# Design review: a nanobody against an ArnR1-like winged helix-turn-helix protein

The target was an ArnR1-like winged helix-turn-helix domain-containing protein from the TACK group.

Target sequence: MMEEQLKVLKAMSEITSRVDMNTFAHKVGIDTSQTLQCMQELVSSGFIKKVGGGYAITKKGQIILKAIKPLQKENEFHFYTGLGKPTGFSAESLKDFYEIVKRVAPESLDFHLYRGDFENWSIAVLKDATIAKEIASLKVECIKGEELRQRILKAIATRYGF

Starting nanobody, numbered sequentially: DVQLVESGGGLVQPGGSLRLSCAASGFTISDYTMGWFRQAPGKEREFIGTIYLVGGNKWYAVSEKGRFTISRDNSKNTLYLQMNSLRPEDTAVYYCARLPPNGFDSYGAYWGQGTLVTVSS

A model of the two together, with the target as the first chain:
């Protein structure tokens, strides 16, 4: 999903009544033509749908909105490779977490998985017992390194539609 | 207002056992990751272990080798550290902490004032 599409989708989630396209485009911060194109792309991709005289955000759209929602500072996930060994990466949303998992040293994934950090964060912050259970199973399977990276990415992508 | 009050410290002989308590107020301990740390004289604060939200999962620093056990009593809003087979090297001020969700780092932690444990003949 392009950044402009996400801005449009986020703005749609914040409105409570019907507004004209020019007013909506101003709220989004892009021109009306581009806003309309983003809405057409969002419909085509299944994030919103036409209903009567307007639009509704689909289940797929709601999942992405949840994933991009900024976390409170105390709920951010800070990646380490060991006790006192920060990587400098901090996830400020679930989307951000997913992107960092693509890039962080595999030692960081091993460290956090086998301590139980990922499953605890999934419950405490994401409020998602289903993903927490799937992550916990990777620990039981003794998965590490690059295989662990791919399994975490697949679990999140499948659960949240990335 | 978040407060953590540790108690139960004191003098104990080598080989003895001690149970520390940490009474929490201003929050519900079952909603947070909680941990224990200690600081021996002249040393940096050392991580002991964490108790997580998920199933009461626990993680301990390798140096403990199963001598220490973290538990909590949600009805009393209290965290515990059971210490067995105590050694003179365990002499330290022991701190209870409310931790961020990653469960180990002092970043964003709330600390108690500590309780002194002395292990000596």
């Amino acid at each position: 999903m392009m950044e402009e599409q996400l801005k449009v989708l986020k703005a749609m989630s914040e409105i409570t009544s019907r507004v004209d396209m020019n007013t909506f485009a101003h709220k989004v911060g892009i021109d009306t033509s581009q806003t309309l194109q983003c809405m057409q792309e969002l419909v085509s991709s299944g994030f919103i749908k036409k209903v009567g005289g307007g639009y509704a955000i689909t289940k797929k759209g709601q999942i992405i909105l949840k994933a991009i929602k900024p976390l409170q500072k105390e709920n951010e996930f800070h990646f380490y490779t060991g006790l006192g060994k920060p990587t400098g990466f901090s996830a400020e949303s679930l989307k951000d977490f997913y992107e960092i998992v693509k890039r962080v040293a595999p030692e960081s994934l091993d460290f956090h998985l086998y301590r139980g950090d990922f499953e605890n964060w999934s419950i405490a912050v994401l409020k998602d017992a289903t993903i927490a259970k799937e992550i916990a199973s990777l620990k039981v399977e003794c998965i590490k390194g690059e295989e662990l990276r791919q399994r975490i990415l697949k679990a999140i992508a499948t659960r949240y539609g990335f | 207002d978040v407060q953590l009050v540790e108690s139960g410290g004191g003098l104990v002989q080598p080989g003895g056992s001690l149970r520390l308590s940490c009474a929490a107020s201003g929050f519900t301990i079952s909603d947070y990751t909680m941990g224990w740390f200690r600081q021996a004289p002249g040393k940096e604060r050392e991580f002991i272990g964490t108790i997580y939200l998920v199933g009461g999962n626990k993680w301990y620093a390798v140096s403990e080798k199963g001598r220490f056990t973290i538990s909590r009593d949600n009805s009393k809003n209290t965290l515990y550290l059971q210490m067995n087979s105590l050694r003179p090297e365990d002499t330290a001020v022991y701190y209870c902490a409310r931790l961020p969700p990653n469960g180990f780092d002092s970043y964003g932690a709330y600390w108690g004032q500590g309780t002194l444990v002395t292990v000596s003949s």

All structures, gains, losses and neutral effects described here were computed, not measured.

## 1. p.Phe104Met + p.Ser106His

In the binder's CDR3, Phe104 lay against target Tyr80, Leu83, Phe111 and Arg115, while Ser106 had no lasting contact. The pair gave a predicted gain and became the parent. Met104 kept the same partners, His106 found none, and binder Asn57 lost its hydrogen bond to target Glu119. The contacts explained neither the gain nor which replacement produced it.

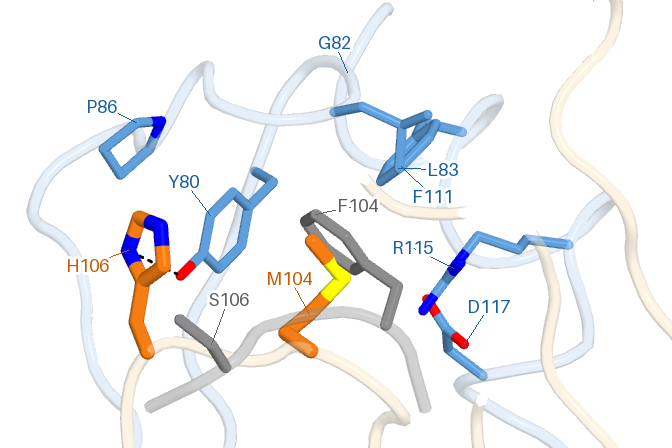
Replacements p.Phe104Met + p.Ser106His near target Tyr80, Leu83, Phe111 and Arg115, with old side chains gray, new ones orange and target residues blue. Throughout, dashed lines are the polar contacts of just the one model drawn; the discussion ignores those that don't recur across predictions.

## 2. p.Tyr52Arg

Tyr52 in CDR2 hydrogen-bonded to target Asp117 and the Arg115 backbone, and touched Gly116 and Asn120. The replacement brought a large predicted loss and was dropped. The binder could not be placed reliably, perhaps because a flexible cation beside target Arg115 substituted poorly for a flat ring.

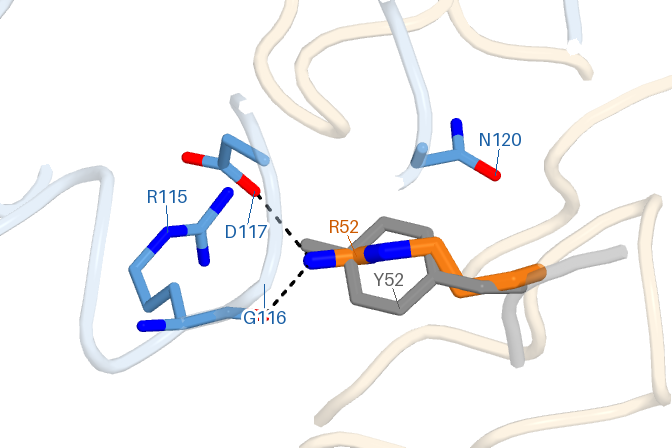
Replacement p.Tyr52Arg with target Arg115, Asp117 and Asn120.

## 3. p.Tyr52Phe

This replacement removed the hydroxyl from the same tyrosine. Predicted binding was about unchanged, and the parent stayed. Phe52 lost both hydrogen bonds but rested against target Arg115, Gly116 and Asn120, suggesting that the ring mattered more than the hydroxyl.

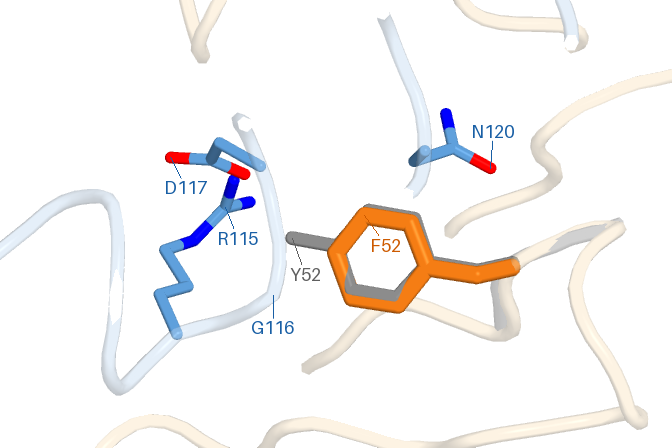
Replacement p.Tyr52Phe with target Arg115, Asp117 and Asn120.

## 4. p.Tyr107His

Tyr107 in CDR3 leaned on target His78. The design was predicted to bind more tightly and became the parent. His107 only grazed target Lys73, but binder His106 now met target His78, and binder Met104 reached target His112. The smaller ring may have let the loop settle differently.

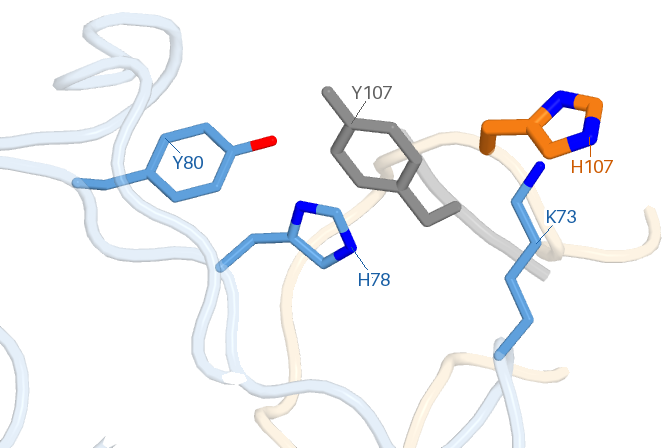
Replacement p.Tyr107His with target Lys73, His78 and Tyr80.

## 5. p.Pro101Thr

Pro101 in CDR3 touched target Asn75 and Val125, and its backbone hydrogen-bonded to target Asn120. The design was far inferior by the score and was set aside. No dependable binding arrangement emerged, possibly because proline's rigid ring had held the loop in shape.

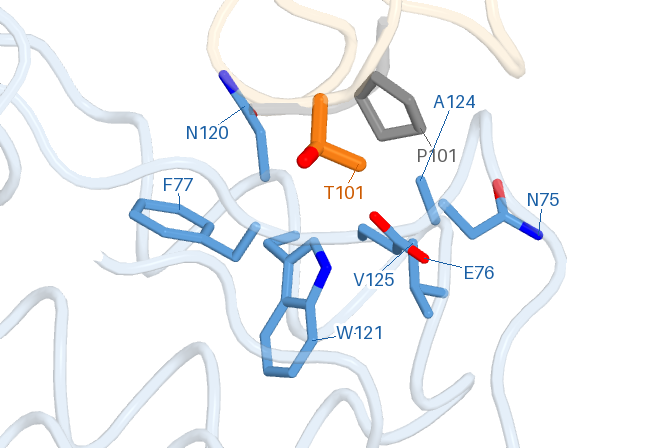
Replacement p.Pro101Thr with target Asn75, Asn120 and Val125.

## 6. p.Thr33Ser + p.Val54Asn

Thr33 in CDR1 hydrogen-bonded to target Asn120, and Val54 in CDR2 covered target Glu119, Asn120 and Ile123. Expected to be a much weaker binder, this design was not kept. Ser33 preserved the bond, but Asn54 touched only Ile123. Hydrogen bonds from binder Thr50 to target Arg115 and from binder Asn102 to target His78 also disappeared. A polar amide may have suited the hydrophobic Ile123 poorly, although this design alone could not separate the replacements.

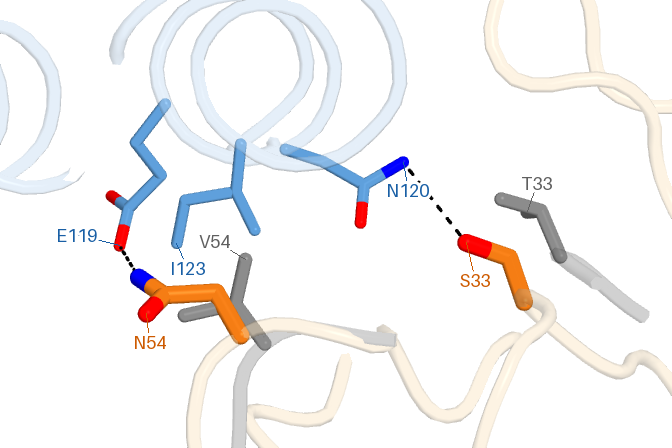
Replacements p.Thr33Ser + p.Val54Asn with target Glu119, Asn120 and Ile123.

## 7. p.Asn102Asp

Asn102 in CDR3 sat against target Phe77 and hydrogen-bonded to the backbone of target His78. The result was a predicted gain, carried forward as the parent. Asp102 kept both contacts and added a further bond to His78, which also gained one from binder His106. Binder Tyr52 now pressed against target Arg115. The carboxylate, a good hydrogen-bond acceptor, probably helped organize the contacts around His78.

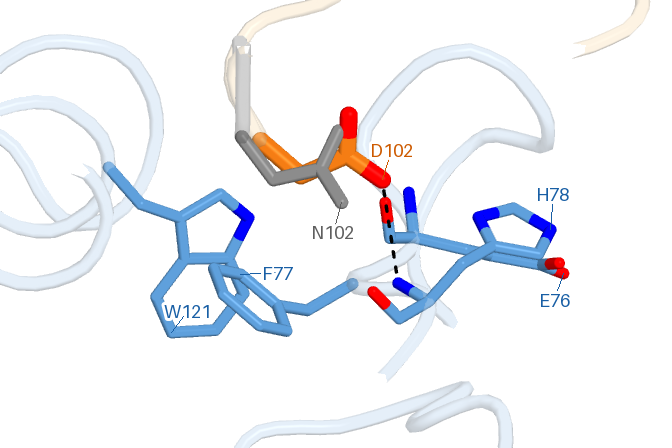
Replacement p.Asn102Asp with target Phe77 and His78.

## 8. p.Leu53Arg + p.Pro101Leu

Leu53 in CDR2 and Pro101 in CDR3 touched target Ala124 and Val125, respectively, and both bonded through their backbones to target Asn120. The design was predicted to bind much more weakly and was discarded. It yielded no trustworthy complex. Charge beside a hydrophobic patch, lost loop rigidity, or both could have been responsible.

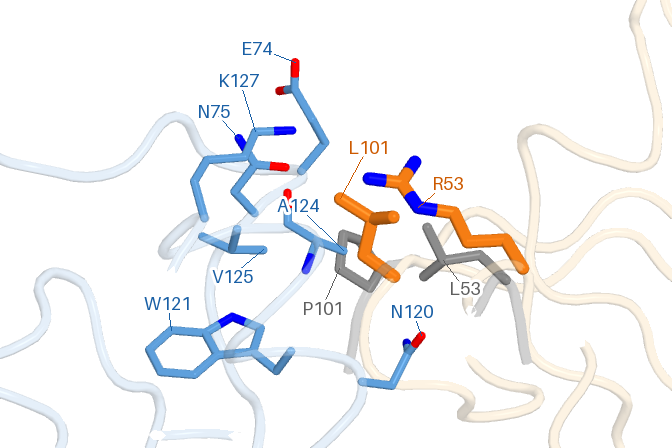
Replacements p.Leu53Arg + p.Pro101Leu with target Asn120, Ala124 and Val125.

## 9. p.Trp59Gln

Trp59 in CDR2 lay across target Leu83 and Arg115. A large predicted loss left the parent in place. Gln59 instead touched target Gly116 and hydrogen-bonded to target Lys139, while binder Leu53 lost its bond to target Asn120. The new polar contact apparently could not make up for the broad indole surface.

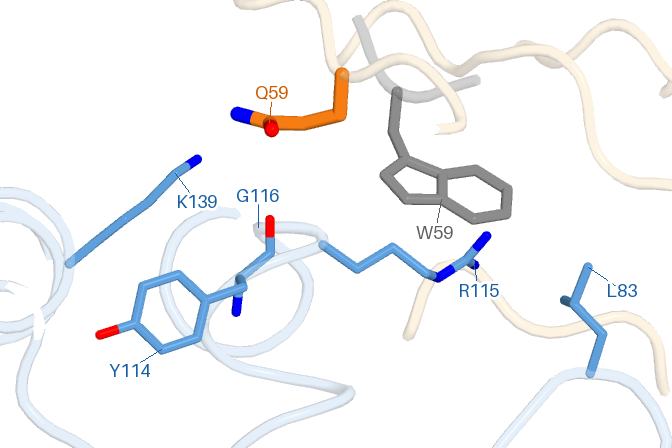
Replacement p.Trp59Gln with target Leu83, Arg115, Gly116 and Lys139.

## 10. p.Met104Pro

Binder Met104 nestled among target Tyr80, Phe111 and His112. This design was far inferior by the score and went no further. Pro104 kept those partners and added target Arg115, but binder His106 lost its hold on target His78. Proline's constrained backbone may have distorted a loop that accommodated both phenylalanine and methionine.

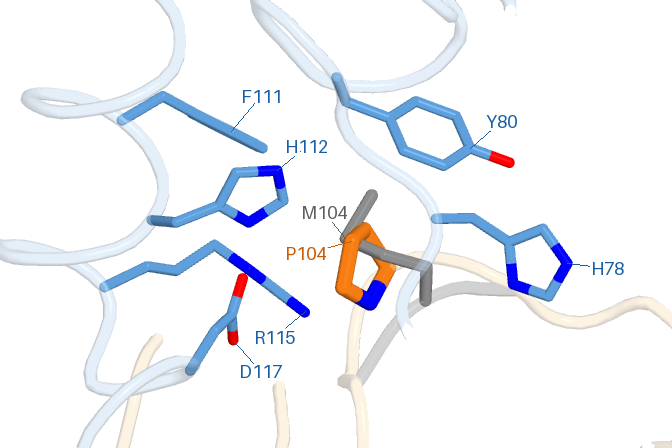
Replacement p.Met104Pro with target His78, Tyr80, Phe111 and His112.

## 11. p.Thr33Ser

Binder Thr33, hydrogen-bonded to target Asn120, was now replaced alone. The predicted effect was neutral, and the parent stayed. Ser33 kept the bond, so a hydroxyl seemed sufficient. This pointed to p.Val54Asn as the likely problem in design 6, although the parents differed.

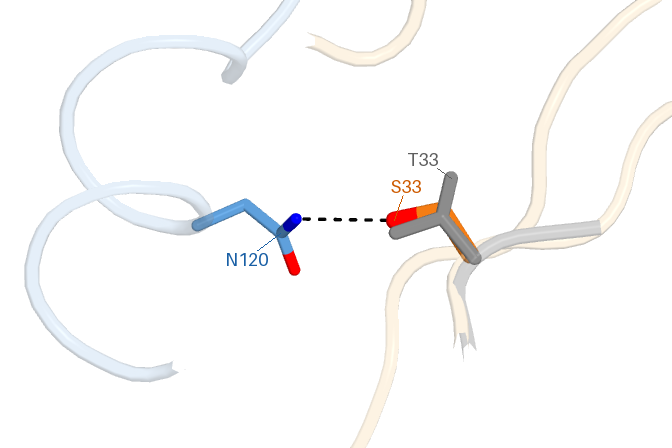
Replacement p.Thr33Ser with target Asn120.

## 12. p.Asn57His

Asn57 in CDR2 made only glancing contact with target Glu119. The design was about level with the parent by the score and was not adopted. His57 hydrogen-bonded to the backbone of target Arg115, a benefit perhaps offset by the cost of displacing water.

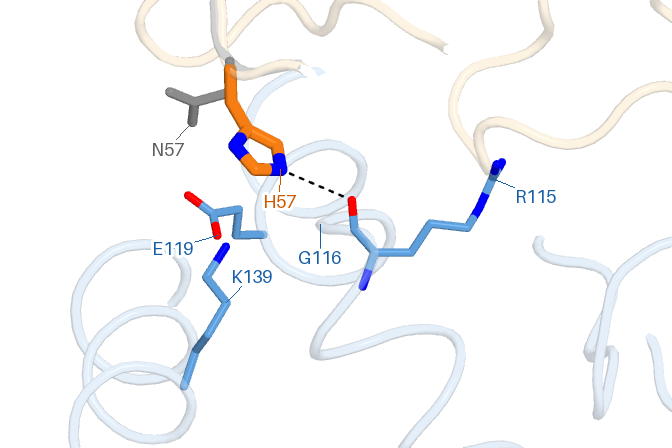
Replacement p.Asn57His with target Arg115 and Glu119.

## 13. p.Lys58Thr + p.Asp102Asn

Lys58 in CDR2 had no persistent partner, whereas binder Asp102 engaged target Phe77 and His78. The design was expected to be a much weaker binder and was dropped. Thr58 also stayed clear of the target. Asn102 gained a backbone bond to target Arg115 but lost the extra bond to His78, from which binder His106 also disengaged. This mirrored design 7 and implicated position 102, though p.Lys58Thr may have contributed.

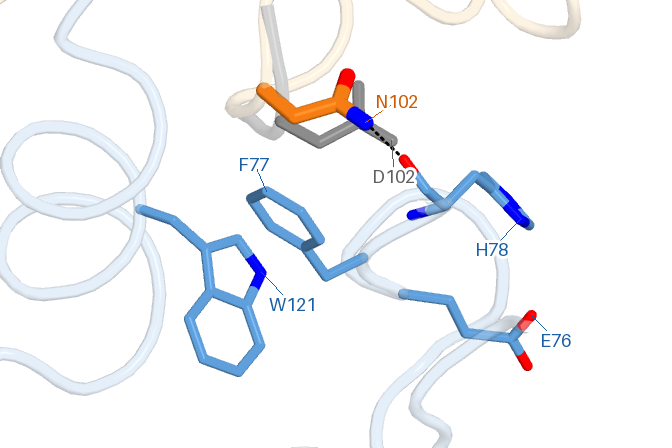
Replacement p.Asp102Asn with target Phe77 and His78.

## 14. p.Tyr52Glu + p.Asp102Lys

Binder Tyr52 contacted target Arg115, Gly116, Asp117 and Asn120, while binder Asp102 held target Phe77 and His78. The predicted loss was large, and the parent was retained. No convincing placement was found. Glutamate removed the ring and may have repelled Asp117, while lysine removed an acceptor for His78; their effects could not be separated.

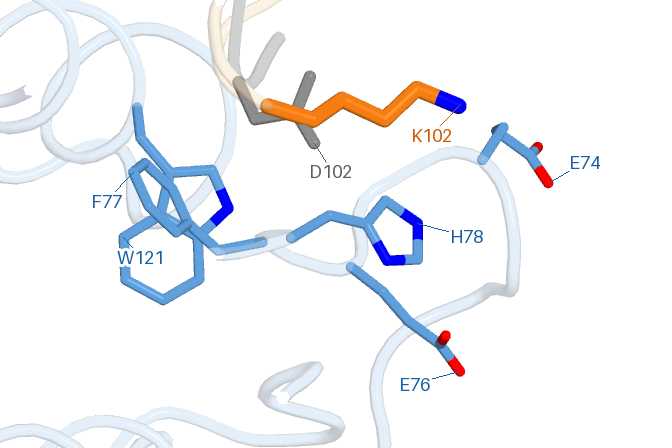
Replacement p.Asp102Lys with target Glu76, Phe77 and His78.

## 15. p.Gly103Ala + p.His107Ala

In CDR3, the Gly103 backbone hydrogen-bonded to target Arg115, and His107 brushed target Lys73 and His78. Predicted binding hardly moved, and the parent stayed. Ala103 kept the bond and Ala107 had no stable contact, suggesting that neither original residue was essential, unless opposing effects cancelled.

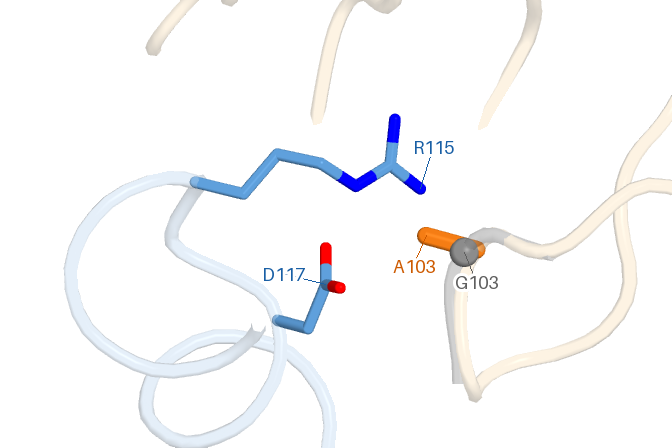
Replacement p.Gly103Ala with target Arg115 and Asp117.

## The final design and what the target favors

Design 7 was the best, carrying p.Phe104Met + p.Ser106His + p.Tyr107His + p.Asn102Asp. It was predicted to bind far more tightly than the starting nanobody, with a confidently modelled interface.

Final sequence: DVQLVESGGGLVQPGGSLRLSCAASGFTISDYTMGWFRQAPGKEREFIGTIYLVGGNKWYAVSEKGRFTISRDNSKNTLYLQMNSLRPEDTAVYYCARLPPDGMDHHGAYWGQGTLVTVSS

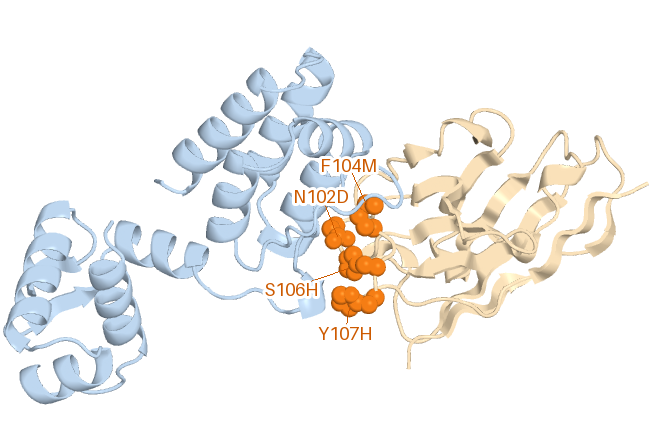
The final complex, with the target pale blue, the binder pale orange and side chains that differ from the start as orange spheres.

Around target Arg115 and Asn120, the predictions favored a binder with an aromatic ring at 52, tryptophan at 59 and a small hydroxyl side chain at 33. Against target Ile123, Ala124 and Val125, they favored keeping the binder's nonpolar Leu53, Val54 and Pro101, though only the proline was tested alone. Target His78 appeared best served by binder Asp102 with His106, and the aromatic patch at target Tyr80 and Phe111 by a hydrophobic residue such as methionine at binder position 104. Position 107 seemed to prefer something smaller than tyrosine.

The predictions argued against charge at binder position 52, glutamine at 59, proline at 104 and giving up Pro101 or Asp102. Less certainly, they also disfavored polar or charged side chains at 53 and 54.